# Minibinder mutations against a peptidase S24/S26 domain protein from Sporolactobacillus

Target, a peptidase S24/S26A/S26B/S26C domain-containing protein: MNAAIKHVNYDLGVFKIQLEPTRVVRLPFVTNLKQGQLIQDGSKNRDSLYPYTVHEGEHVFPKTFALDSLNVNITDFIGIKHFPVWIIEPRNLFIEGDRVIIQTTDHRLFAGKSKLLTNQSLILRNNEDVNCEVLDFSSIHFIGRFARGISMI

Starting binder, 93 residues: SKEEKEKIRELIKLLQEMIKRAKEILYEVDEHIDTFPEDSKEILSKGSSFINAGLKLKRDGENGKISLEELEKKLEELEKEYEKIMKLVEEFR

Folding the sequences together gives this model.
């Protein structure tokens, strides 16, 4: 078995070979987000399961789910489109600067860095903190933190 | 003055520790939201506002945008809000 070298973790663009023990958990996995809506309870975002590799010390938020990005039409202000799989945490705690994926009530998808504009609206920013979009909370159907993208070897 | 700059630095450190502690506790509340959904949502909403205000204050202090007196005043306000949030969390233990 050549298993010790087969595993590559792309986080923040760093390429490395994993030689440590790994743990695999099965995340809810959306493989075909057509005109469907994401569900805020992330455990229900599943038509399949994704084998997600977890390293020692990594905390996996309950309700975390994976999304296949292949056929997802997203307005991407932060450069996540190139990852074939997105790991999304549908959190209820929103910290300014978090990378988020938002689905509006009219089914548009956005990825950006969040900033609270008012008690009723949110700005999405790009990586340089330039304001790119303003969304009313009433138009947001789903919001989740983009935890990481998964690249294939 | 050097004394003011050093005091600002110490207050920013205290602020960062308060933000860190709040994040840890609020993440735990978020993980167990299904146990007490309505109360947890209230706590998390207040927690988000607190953390975002704290992060802004930290940035202003680090960037020299705030006087020592203003920093002390705003930090006192945040400490009061922190205590309110922690009381709410304690009610569910």
């Amino acid at each position: 078995m050549n298993a010790a070298i087969k595993h590559v973790n792309y986080d923040l663009g760093v390429f490395k070979i994993q030689l440590e023990p790994t743990r695999v958990v099965r995340l809810p996995f959306v493989t075909n987000l057509k005109q469907g809506q994401l569900i805020q309870d992330g455990s229900k975002n599943r038509d399949s399961l994704y084998p997600y590799t977890v390293h020692e010390g990594e905390h996996v938020f309950p309700k975390t789910f994976a999304l296949d990005s292949l056929n997802v039409n997203i307005t991407d202000f932060i450069g996540i489109k190139h990852f074939p799989v997105w790991i999304i945490e549908p959190r209820n705690l929103f910290i300014e600067g978090d990378r988020v994926i938002i689905q509006t009530t009219d089914h548009r998808l956005f990825a950006g860095k969040s900033k609270l504009l008012t008690n009723q609206s949110l700005i999405l920013r790009n990586n340089e903190d330039v304001n790119c979009e303003v969304l009313d909370f009433s138009s947001i159907h789903f919001i989740g933190r983009f935890a990481r993208g998964i690249s294939m070897i | 003055s050097k004394e003011e700059k050093e005091k600002i630095r110490e207050l920013i450190k205290l602020l960062q520790e308060m933000i860190k502690r709040a994040k840890e506790i609020l993440y735990e509340v978020d993980e167990h939201i299904d146990t007490f959904p309505e109360d947890s949502k209230e706590i998390l909403s207040k927690g988000s506002s607190f953390i975002n205000a704290g992060l802004k204050l930290k940035r202003d202090g680090e960037n020299g945008k705030i006087s020592l007196e203003e920093l002390e005043k705003k930090l006192e306000e945040l400490e009061k809000e922190y205590e309110k949030i922690m009381k709410l969390v304690e009610e569910f233990r």

## The site and the starting interface

Every structure and every binding outcome below is a structure prediction model's reasonable guess; nothing here has been measured.

The starting minibinder meets the target mainly through helix 1, the loop after it, and helix 2. The centre of the site is the target loop from Arg91 to Glu96, flanked by Phe61, Pro62 and Lys63. From helix 1, binder Leu26 and Tyr27 pack on target Leu93, and Asp30 hydrogen-bonds to Asn92. From helix 2, Leu44 packs on Asn92 and Leu93, while the side chains of Ser48 and Asn52 hydrogen-bond to the target backbone at Phe94, with Asn52 also reaching that of Glu96.

Each step changes the template, meaning the best-ranked design so far, and is compared with it.

## Step 1: Ile33Val, Leu44Arg, Asn52Asp

With these three mutations together, the design is a far poorer predicted binder, and the template stays. Ile33 packs on target Asn92, Leu44 on Asn92 and Leu93, and Asn52 on Glu96, besides its backbone hydrogen bonds. The model places none of the replacements confidently. Charge may be part of the problem: Arg44 puts one against a nonpolar contact, and Asp52 brings a negative one near Glu96.

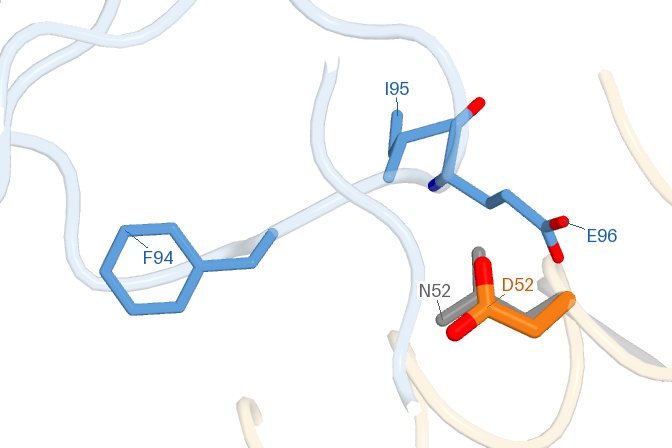
Close-up of Asn52Asp laid onto the earlier design's pose, with the old side chain gray, the new one orange, and target residues Phe94, Ile95 and Glu96 blue. The close-ups each come from a single predicted structure, whose polar contacts are dashed; some don't hold up in repeat predictions, and the text doesn't count them.

## Step 2: Glu42Lys

This single mutation in helix 2 is predicted to strengthen binding, and Lys42 enters the template. Neither the old glutamate nor the new lysine holds a steady contact with the target. The change reverses a charge, but the contacts don't say why that helps.

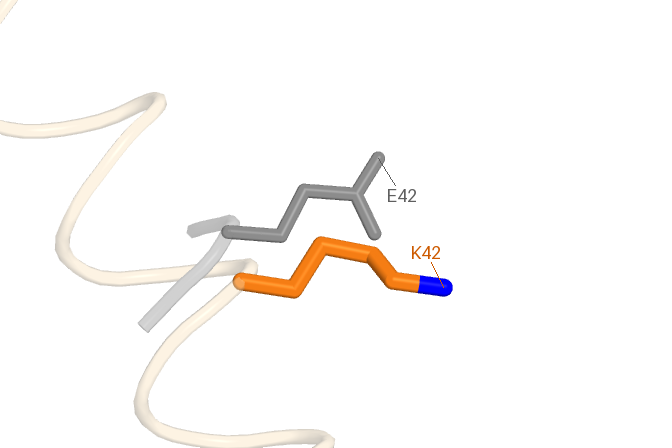
Close-up of Glu42Lys, with no target residue close enough to be drawn.

## Step 3: Asp30Phe, Glu31Gly, Ser49Val, Leu75Tyr

The four mutations together make a better predicted binder, and all are carried forward. Asp30 gives up its hydrogen bonds to Asn92, and Phe30 packs on target Arg91, Asn92 and Leu93 instead. Glu31 loses its hydrogen bond to His59, while the backbone of Gly31 bonds to Lys63. Val49 gains packing on Leu116 and Asn119; residue 75, in helix 3, has no steady contact before or after.

The pose shifts too. Tyr27 gains Phe61 and a hydrogen bond to Arg91 but leaves Ile95, and Phe36 replaces Ile33 against Asn92. The added nonpolar surface at positions 30 and 49 plausibly helps, though no single mutation can be credited.

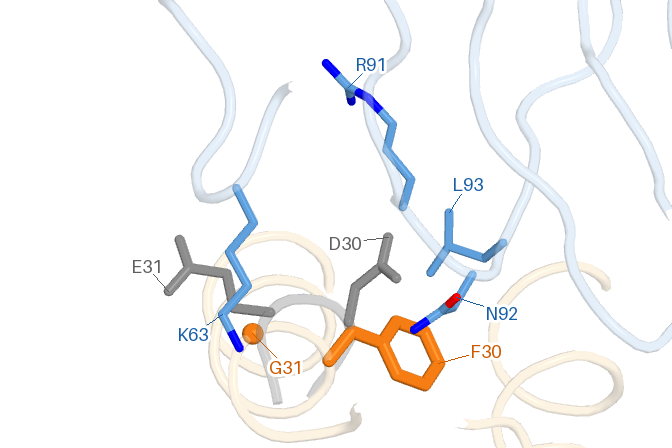
Close-up of Asp30Phe and Glu31Gly, with the old binder laid onto the new pose and target residues Lys63, Arg91, Asn92 and Leu93 drawn.

## Step 4: Leu26Phe, Lys41Leu

The pair is far inferior by the score, so both residues revert. In the template, Leu26 packs on target Leu93, and the Lys41 side chain hydrogen-bonds to the backbone of Ser138. Neither new side chain is placed with confidence. Leucine is nonpolar and cannot replace the lysine's hydrogen bond, which may contribute; the effect of Phe26 is not separated.

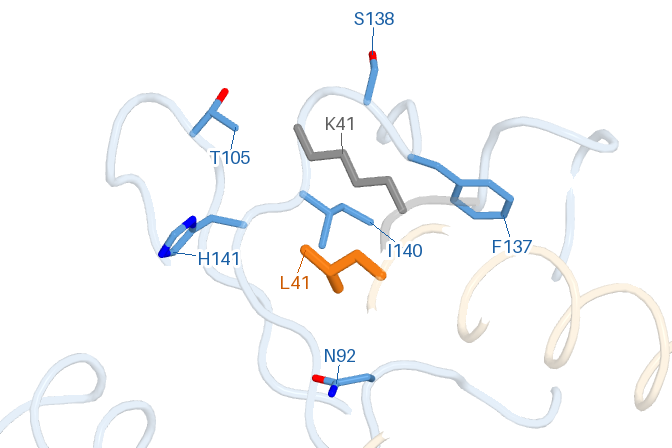
Close-up of Lys41Leu laid onto the earlier design's pose, with target residues Asn92, Thr105, Phe137, Ser138, Ile140 and His141 drawn.

## Step 5: Phe36Arg, Ser48Tyr, Asn52Leu, Leu55Trp

Predicted binding weakens greatly with this set, and the template is unchanged. Before the mutations, Phe36 packs on target Asn92 and His141, Ser48 bonds to the backbone of Phe94, Asn52 bonds to that of Phe94 and Glu96, and Leu55 only grazes Ile95. Afterwards the model has no reliable placement for any of the four. One likely factor is that Leu52 has no polar group to restore the asparagine's bonds.

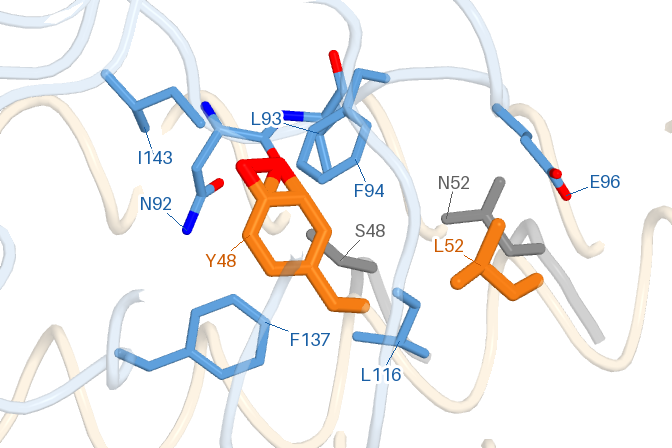
Close-up of Asn52Leu and Ser48Tyr, with target residues Asn92, Leu93, Phe94, Glu96, Leu116, Phe137 and Ile143 drawn.

## Step 6: Lys23Tyr, Ile33Val, Ser48Asn

As a trio, these mutations give a superior design by the score, and it becomes the template. Lys23 has only a marginal contact with target Ile95; Tyr23 packs on Phe61 and Leu93 and hydrogen-bonds to Arg91. Val33 packs on Gly36 and Phe142. Asn48 keeps the serine's bond to the Phe94 backbone and adds one to that of Asn92, along with packing on Leu93.

Tyr27 moves from Leu93 toward Pro62, exchanging its Arg91 hydrogen bond for one to the Pro62 backbone. Leu44 regains packing on Asn92, and Phe36 loses His141. The aromatic ring at 23 probably suits this partly nonpolar patch better than lysine, but the three effects are not isolated.

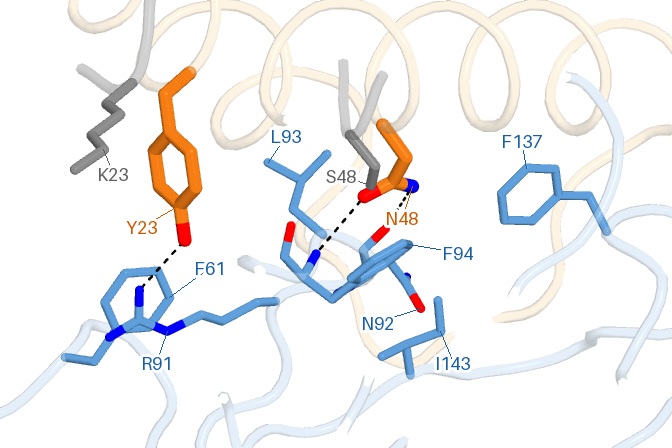
Close-up of Ser48Asn and Lys23Tyr, with target residues Phe61, Arg91, Asn92, Leu93, Phe94, Phe137 and Ile143 drawn.

## Step 7: Phe36Asn, Asn52Tyr

This double mutant is a much poorer predicted binder, and it is set aside. Phe36 has by now only a slight contact with target Asn92. Asn52 does more, bonding to the backbone of Phe94 and Glu96 and packing on Phe94 and Leu116. Neither replacement has a trustworthy position. Tyrosine is far larger than asparagine and may not fit where Asn52 sits.

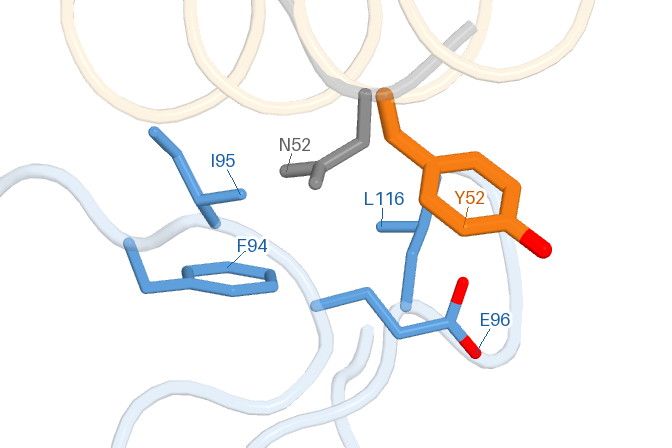
Close-up of Asn52Tyr laid onto the earlier design's pose, with target residues Phe94, Ile95, Glu96 and Leu116 drawn.

## Step 8: Tyr27Arg, His32Tyr, Arg59Glu

The three mutations are predicted to weaken binding severely, and the template holds. Tyr27 packs on target Phe61, Pro62 and Arg91 and bonds to the Pro62 backbone. His32 hydrogen-bonds to Lys63 through its side chain and to Asn92 through its backbone, while Arg59 lies at the edge of Glu96. No new contacts can be read with confidence. Like charges are a plausible cause, with Arg27 near Arg91 and Glu59 near Glu96.

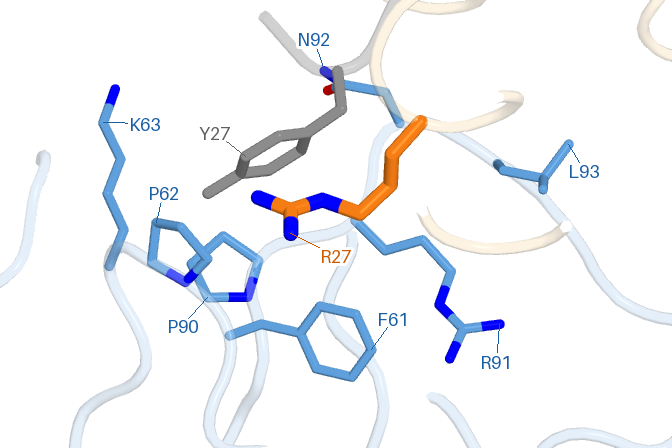
Close-up of Tyr27Arg, with target residues Phe61, Pro62, Lys63, Pro90, Arg91, Asn92 and Leu93 drawn.

## Step 9: Asp34Pro

Alone, this loop mutation yields a far inferior design by the score, and Asp34 is retained. The aspartate makes only slight contact with target Gln37 and His141, whereas Pro34 packs on Phe142. The shifted pose also brings Tyr23 onto Leu12 and Phe36 onto Phe137 and Ile140, while Asn52 loses Phe94. Contacts are gained on balance, so they don't explain the drop.

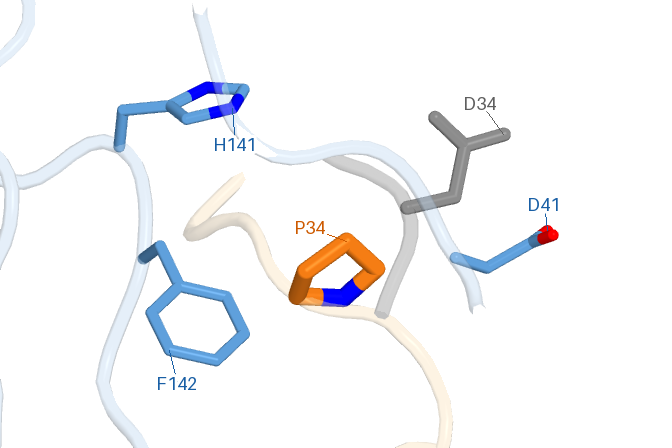
Close-up of Asp34Pro, with the old binder laid onto the new pose and target residues Asp41, His141 and Phe142 drawn.

## Step 10: Lys2Glu, Phe30Asp, Ser45Asn, Val89Ile

Together these mutations make a far poorer predicted binder, and none is kept. Phe30 now meets the target through a backbone hydrogen bond to Asn92. Asp30 restores side-chain bonds to Asn92 and packs on Arg91 and Asn92. Ser45 bonds to the Asn119 backbone and packs on Phe137; Asn45 keeps only the packing. Residues 2 and 89 have no steady contact in either design.

Elsewhere, Lys20 gains Phe15, Tyr23 gains Leu12 and Leu44 gains Leu93, while Asn52 loses Phe94. The lost polar bond at 45 may matter, but the mixture leaves this open.

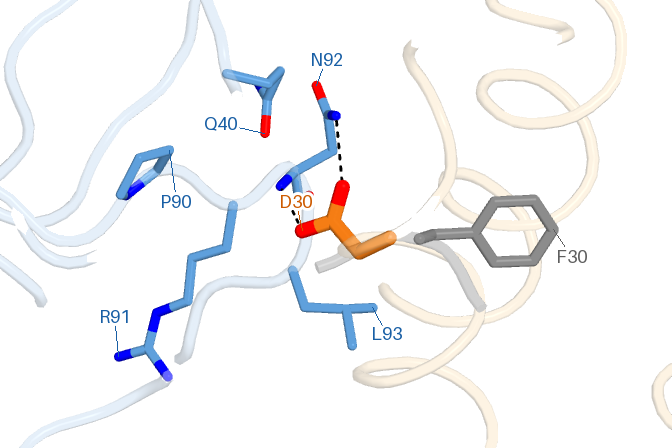
Close-up of Phe30Asp, with the old binder laid onto the new pose and target residues Gln40, Pro90, Arg91, Asn92 and Leu93 drawn.

## Step 11: Phe36Tyr, Lys41Gln

By the score this pair is greatly inferior, and the template stands. Phe36 has a slight contact with target Asn92, and Tyr36 has no steady one. Lys41 touches Thr105, Ser138 and Ile140 lightly; Gln41 does the same with Asn92, Ile140 and His141. The larger losses lie elsewhere: Tyr27 drops its Pro62 backbone bond and its packing on Arg91, and Leu44 leaves Asn92. Those losses fit the weaker prediction, without showing which mutation causes them.

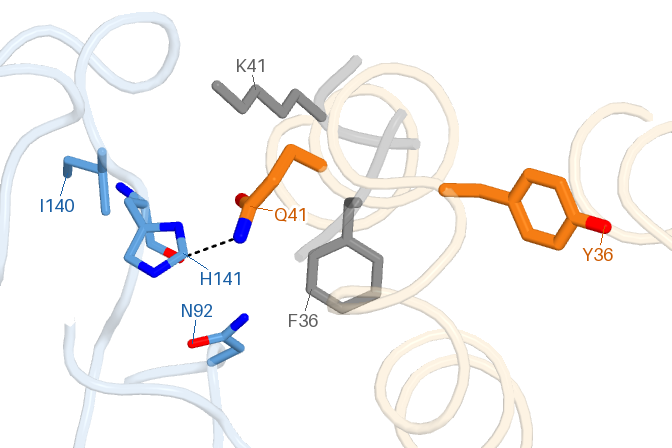
Close-up of Phe36Tyr and Lys41Gln, with the old binder laid onto the new pose and target residues Asn92, Ile140 and His141 drawn.

## Step 12: Tyr23Phe, Asn48Ser

Binding is predicted to weaken sharply with both mutations in place, and the template keeps Tyr23 and Asn48. Tyr23 packs on target Phe61 and Leu93 and bonds to Arg91; Asn48 bonds to the backbone of Asn92 and Phe94. The model is unsure where the new side chains go. Phenylalanine keeps the ring but lacks the hydroxyl, so it cannot supply the Arg91 bond, a likely part of the loss.

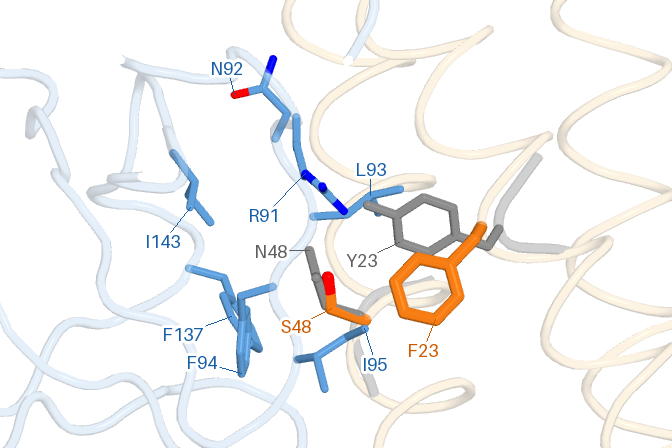
Close-up of Tyr23Phe and Asn48Ser laid onto the earlier design's pose, with target residues Arg91, Asn92, Leu93, Phe94, Ile95, Phe137 and Ile143 drawn.

## Step 13: Asp34Asn, Phe36Tyr, Leu55Pro

The result is a far poorer predicted binder, and all three residues revert. Asp34 and Phe36 make only light contact with the target, but Leu55 packs on Ile95. None of the new residues is reliably positioned. Proline tends to disrupt helices, and position 55 lies within helix 2, so Leu55Pro is a reasonable suspect, though untested alone.

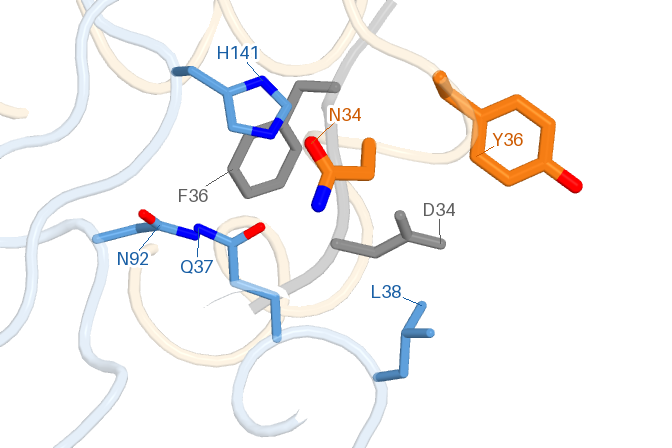
Close-up of Asp34Asn and Phe36Tyr laid onto the earlier design's pose, with target residues Gln37, Leu38, Asn92 and His141 drawn.

## Step 14: Phe36Ser, Asn48Met

This pair is far inferior by the score and is dropped. Phe36 contributes little, while Asn48 bonds to the target backbone at Asn92 and Phe94 and packs on Leu93 and Phe94. No dependable contacts replace these. Methionine is nonpolar and unlikely to recover the asparagine's bonds.

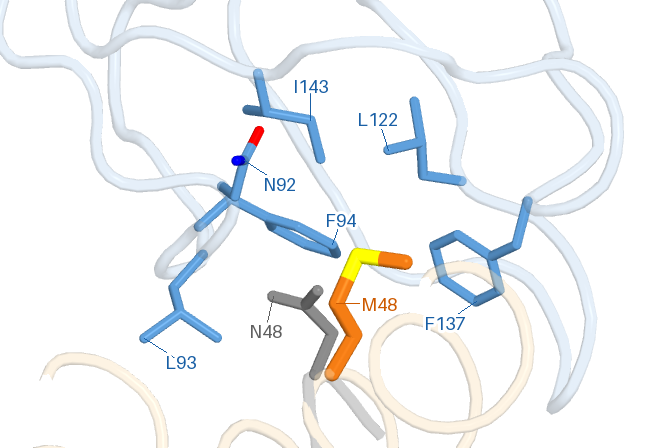
Close-up of Asn48Met laid onto the earlier design's pose, with target residues Asn92, Leu93, Phe94, Leu122, Phe137 and Ile143 drawn.

## Step 15: Phe30Leu, Val33Ile

Though conservative, the two mutations are predicted to weaken binding greatly, and the template is untouched. Phe30 bonds to target Asn92 through its backbone, and Val33 packs on Gly36 and Phe142. The variant's pose is too uncertain to compare. Leu30 lacks the aromatic ring, but the contacts don't show whether that is decisive.

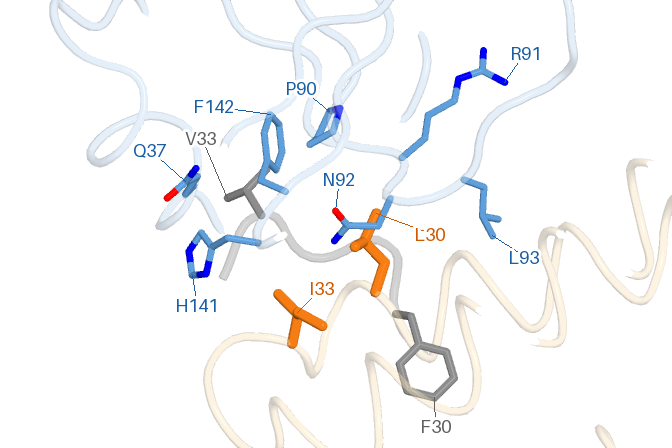
Close-up of Val33Ile and Phe30Leu laid onto the earlier design's pose, with target residues Gln37, Pro90, Arg91, Asn92, Leu93, His141 and Phe142 drawn.

## Step 16: Phe36Thr, Ser45Gln

The double mutant is a better predicted binder and becomes the template. Thr36 gives up the phenylalanine's slight contact with target Asn92. Gln45 preserves both the bond to the Asn119 backbone and the packing on Phe137, and Tyr23 gains packing on Ile95. Glutamine's polar side chain suits the retained bond, but the contacts only partly account for the gain and don't divide it between the mutations.

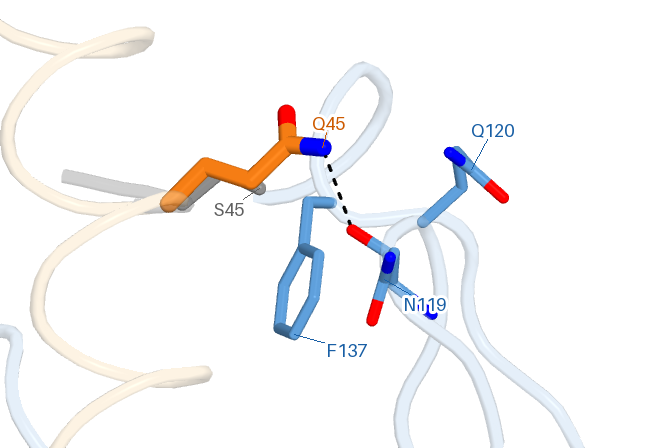
Close-up of Ser45Gln, with target residues Asn119, Gln120 and Phe137 drawn.

## Step 17: Phe30Leu, Ile51Val, Asn52Asp, Ala53Val

This set produces a much poorer predicted binder, and the template remains. Ile51 and Ala53 touch the target only lightly, at Leu93 and Phe94 and at Leu116 respectively. Phe30 supplies its backbone bond to Asn92, and Asn52 its bonds to the backbone of Phe94 and Glu96. The new side chains have no confident placement. The negative charge of Asp52 near Glu96 is a plausible contributor.

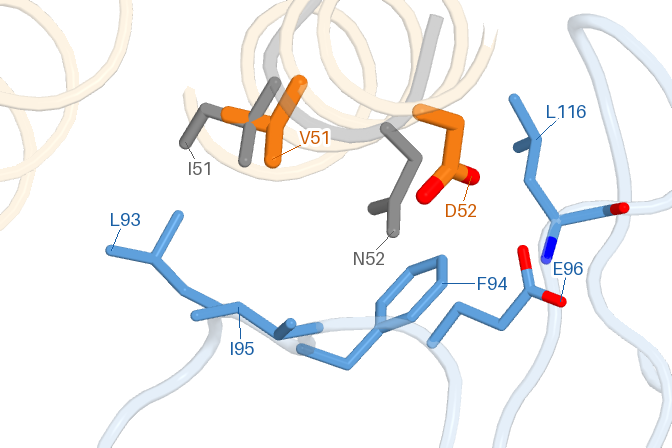
Close-up of Asn52Asp and Ile51Val laid onto the earlier design's pose, with target residues Leu93, Phe94, Ile95, Glu96 and Leu116 drawn.

## Step 18: Leu44Ala

Made alone, this mutation is far inferior by the score, and Leu44 stays. Leucine packs on target Asn92 and Leu93; the smaller alanine barely reaches them. Leu26 also loses Leu93, Tyr23 loses Ile95, and Gln45 loses its Asn119 backbone bond. New contacts from Gly31 to Asn92, His32 to Pro62 and Val33 to Arg91 do not compensate. The lost nonpolar bulk probably loosens the centre of the interface.

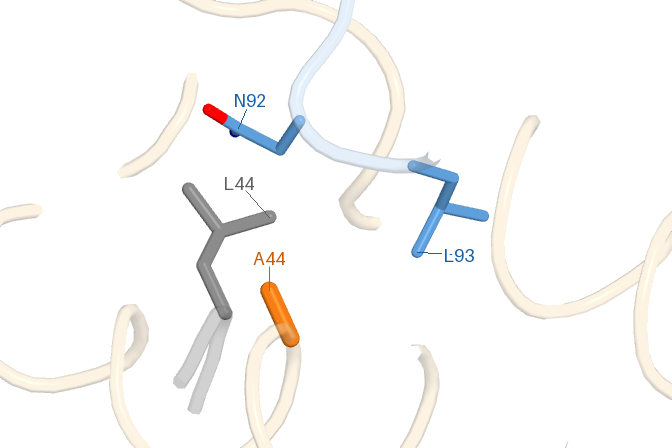
Close-up of Leu44Ala, with target residues Asn92 and Leu93 drawn.

## The final design

The overall best is the design from step 16, a far better predicted binder than the start.

Final binder: SKEEKEKIRELIKLLQEMIKRAYEILYEVFGHVDTTPEDSKKILQKGNVFINAGLKLKRDGENGKISLEELEKKYEELEKEYEKIMKLVEEFR

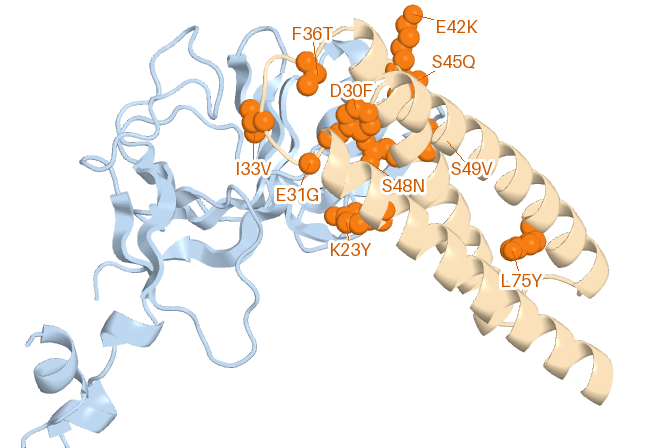
The whole final complex, with the target pale blue, the binder pale orange, and side chains that differ from the start shown as orange spheres.

## What this target wants from a binder

The predictions favor a nonpolar core against target Leu93, edged by side chains that bond to the target's backbone. Binder position 44 has the clearest evidence: leucine is favored, since alanine alone is far worse. Leu26 packs on the same residue, and its one replacement, phenylalanine, fails in a pair.

Position 52 favors asparagine, which bonds to the backbone of Phe94 and Glu96. Aspartate, leucine and tyrosine all appear in failed sets, though never alone. Position 48 favors a small polar residue: serine serves in the early templates and asparagine in the final one, while tyrosine and methionine occur only in failures. At 45, serine and glutamine both hold the Asn119 backbone bond, which asparagine loses.

On helix 1, tyrosine is favored at 23 and 27, where it combines packing with hydrogen bonding around Arg91, Phe61 and Pro62. Phenylalanine at 30 arrives with an improvement, and sets that replace it with aspartate or leucine fare badly, but its own share is unknown. Near Glu96, Arg59 forms a salt bridge in the final model, so acidic residues at 52 and 59 are best avoided.

Contacts are not the whole story. Lys42 helps without touching the target, and Pro34 is strongly disfavored despite adding contacts. Position 36 touches little in the final design; threonine is the only replacement there to accompany a gain. Where mutations were tested only in groups, these preferences remain provisional.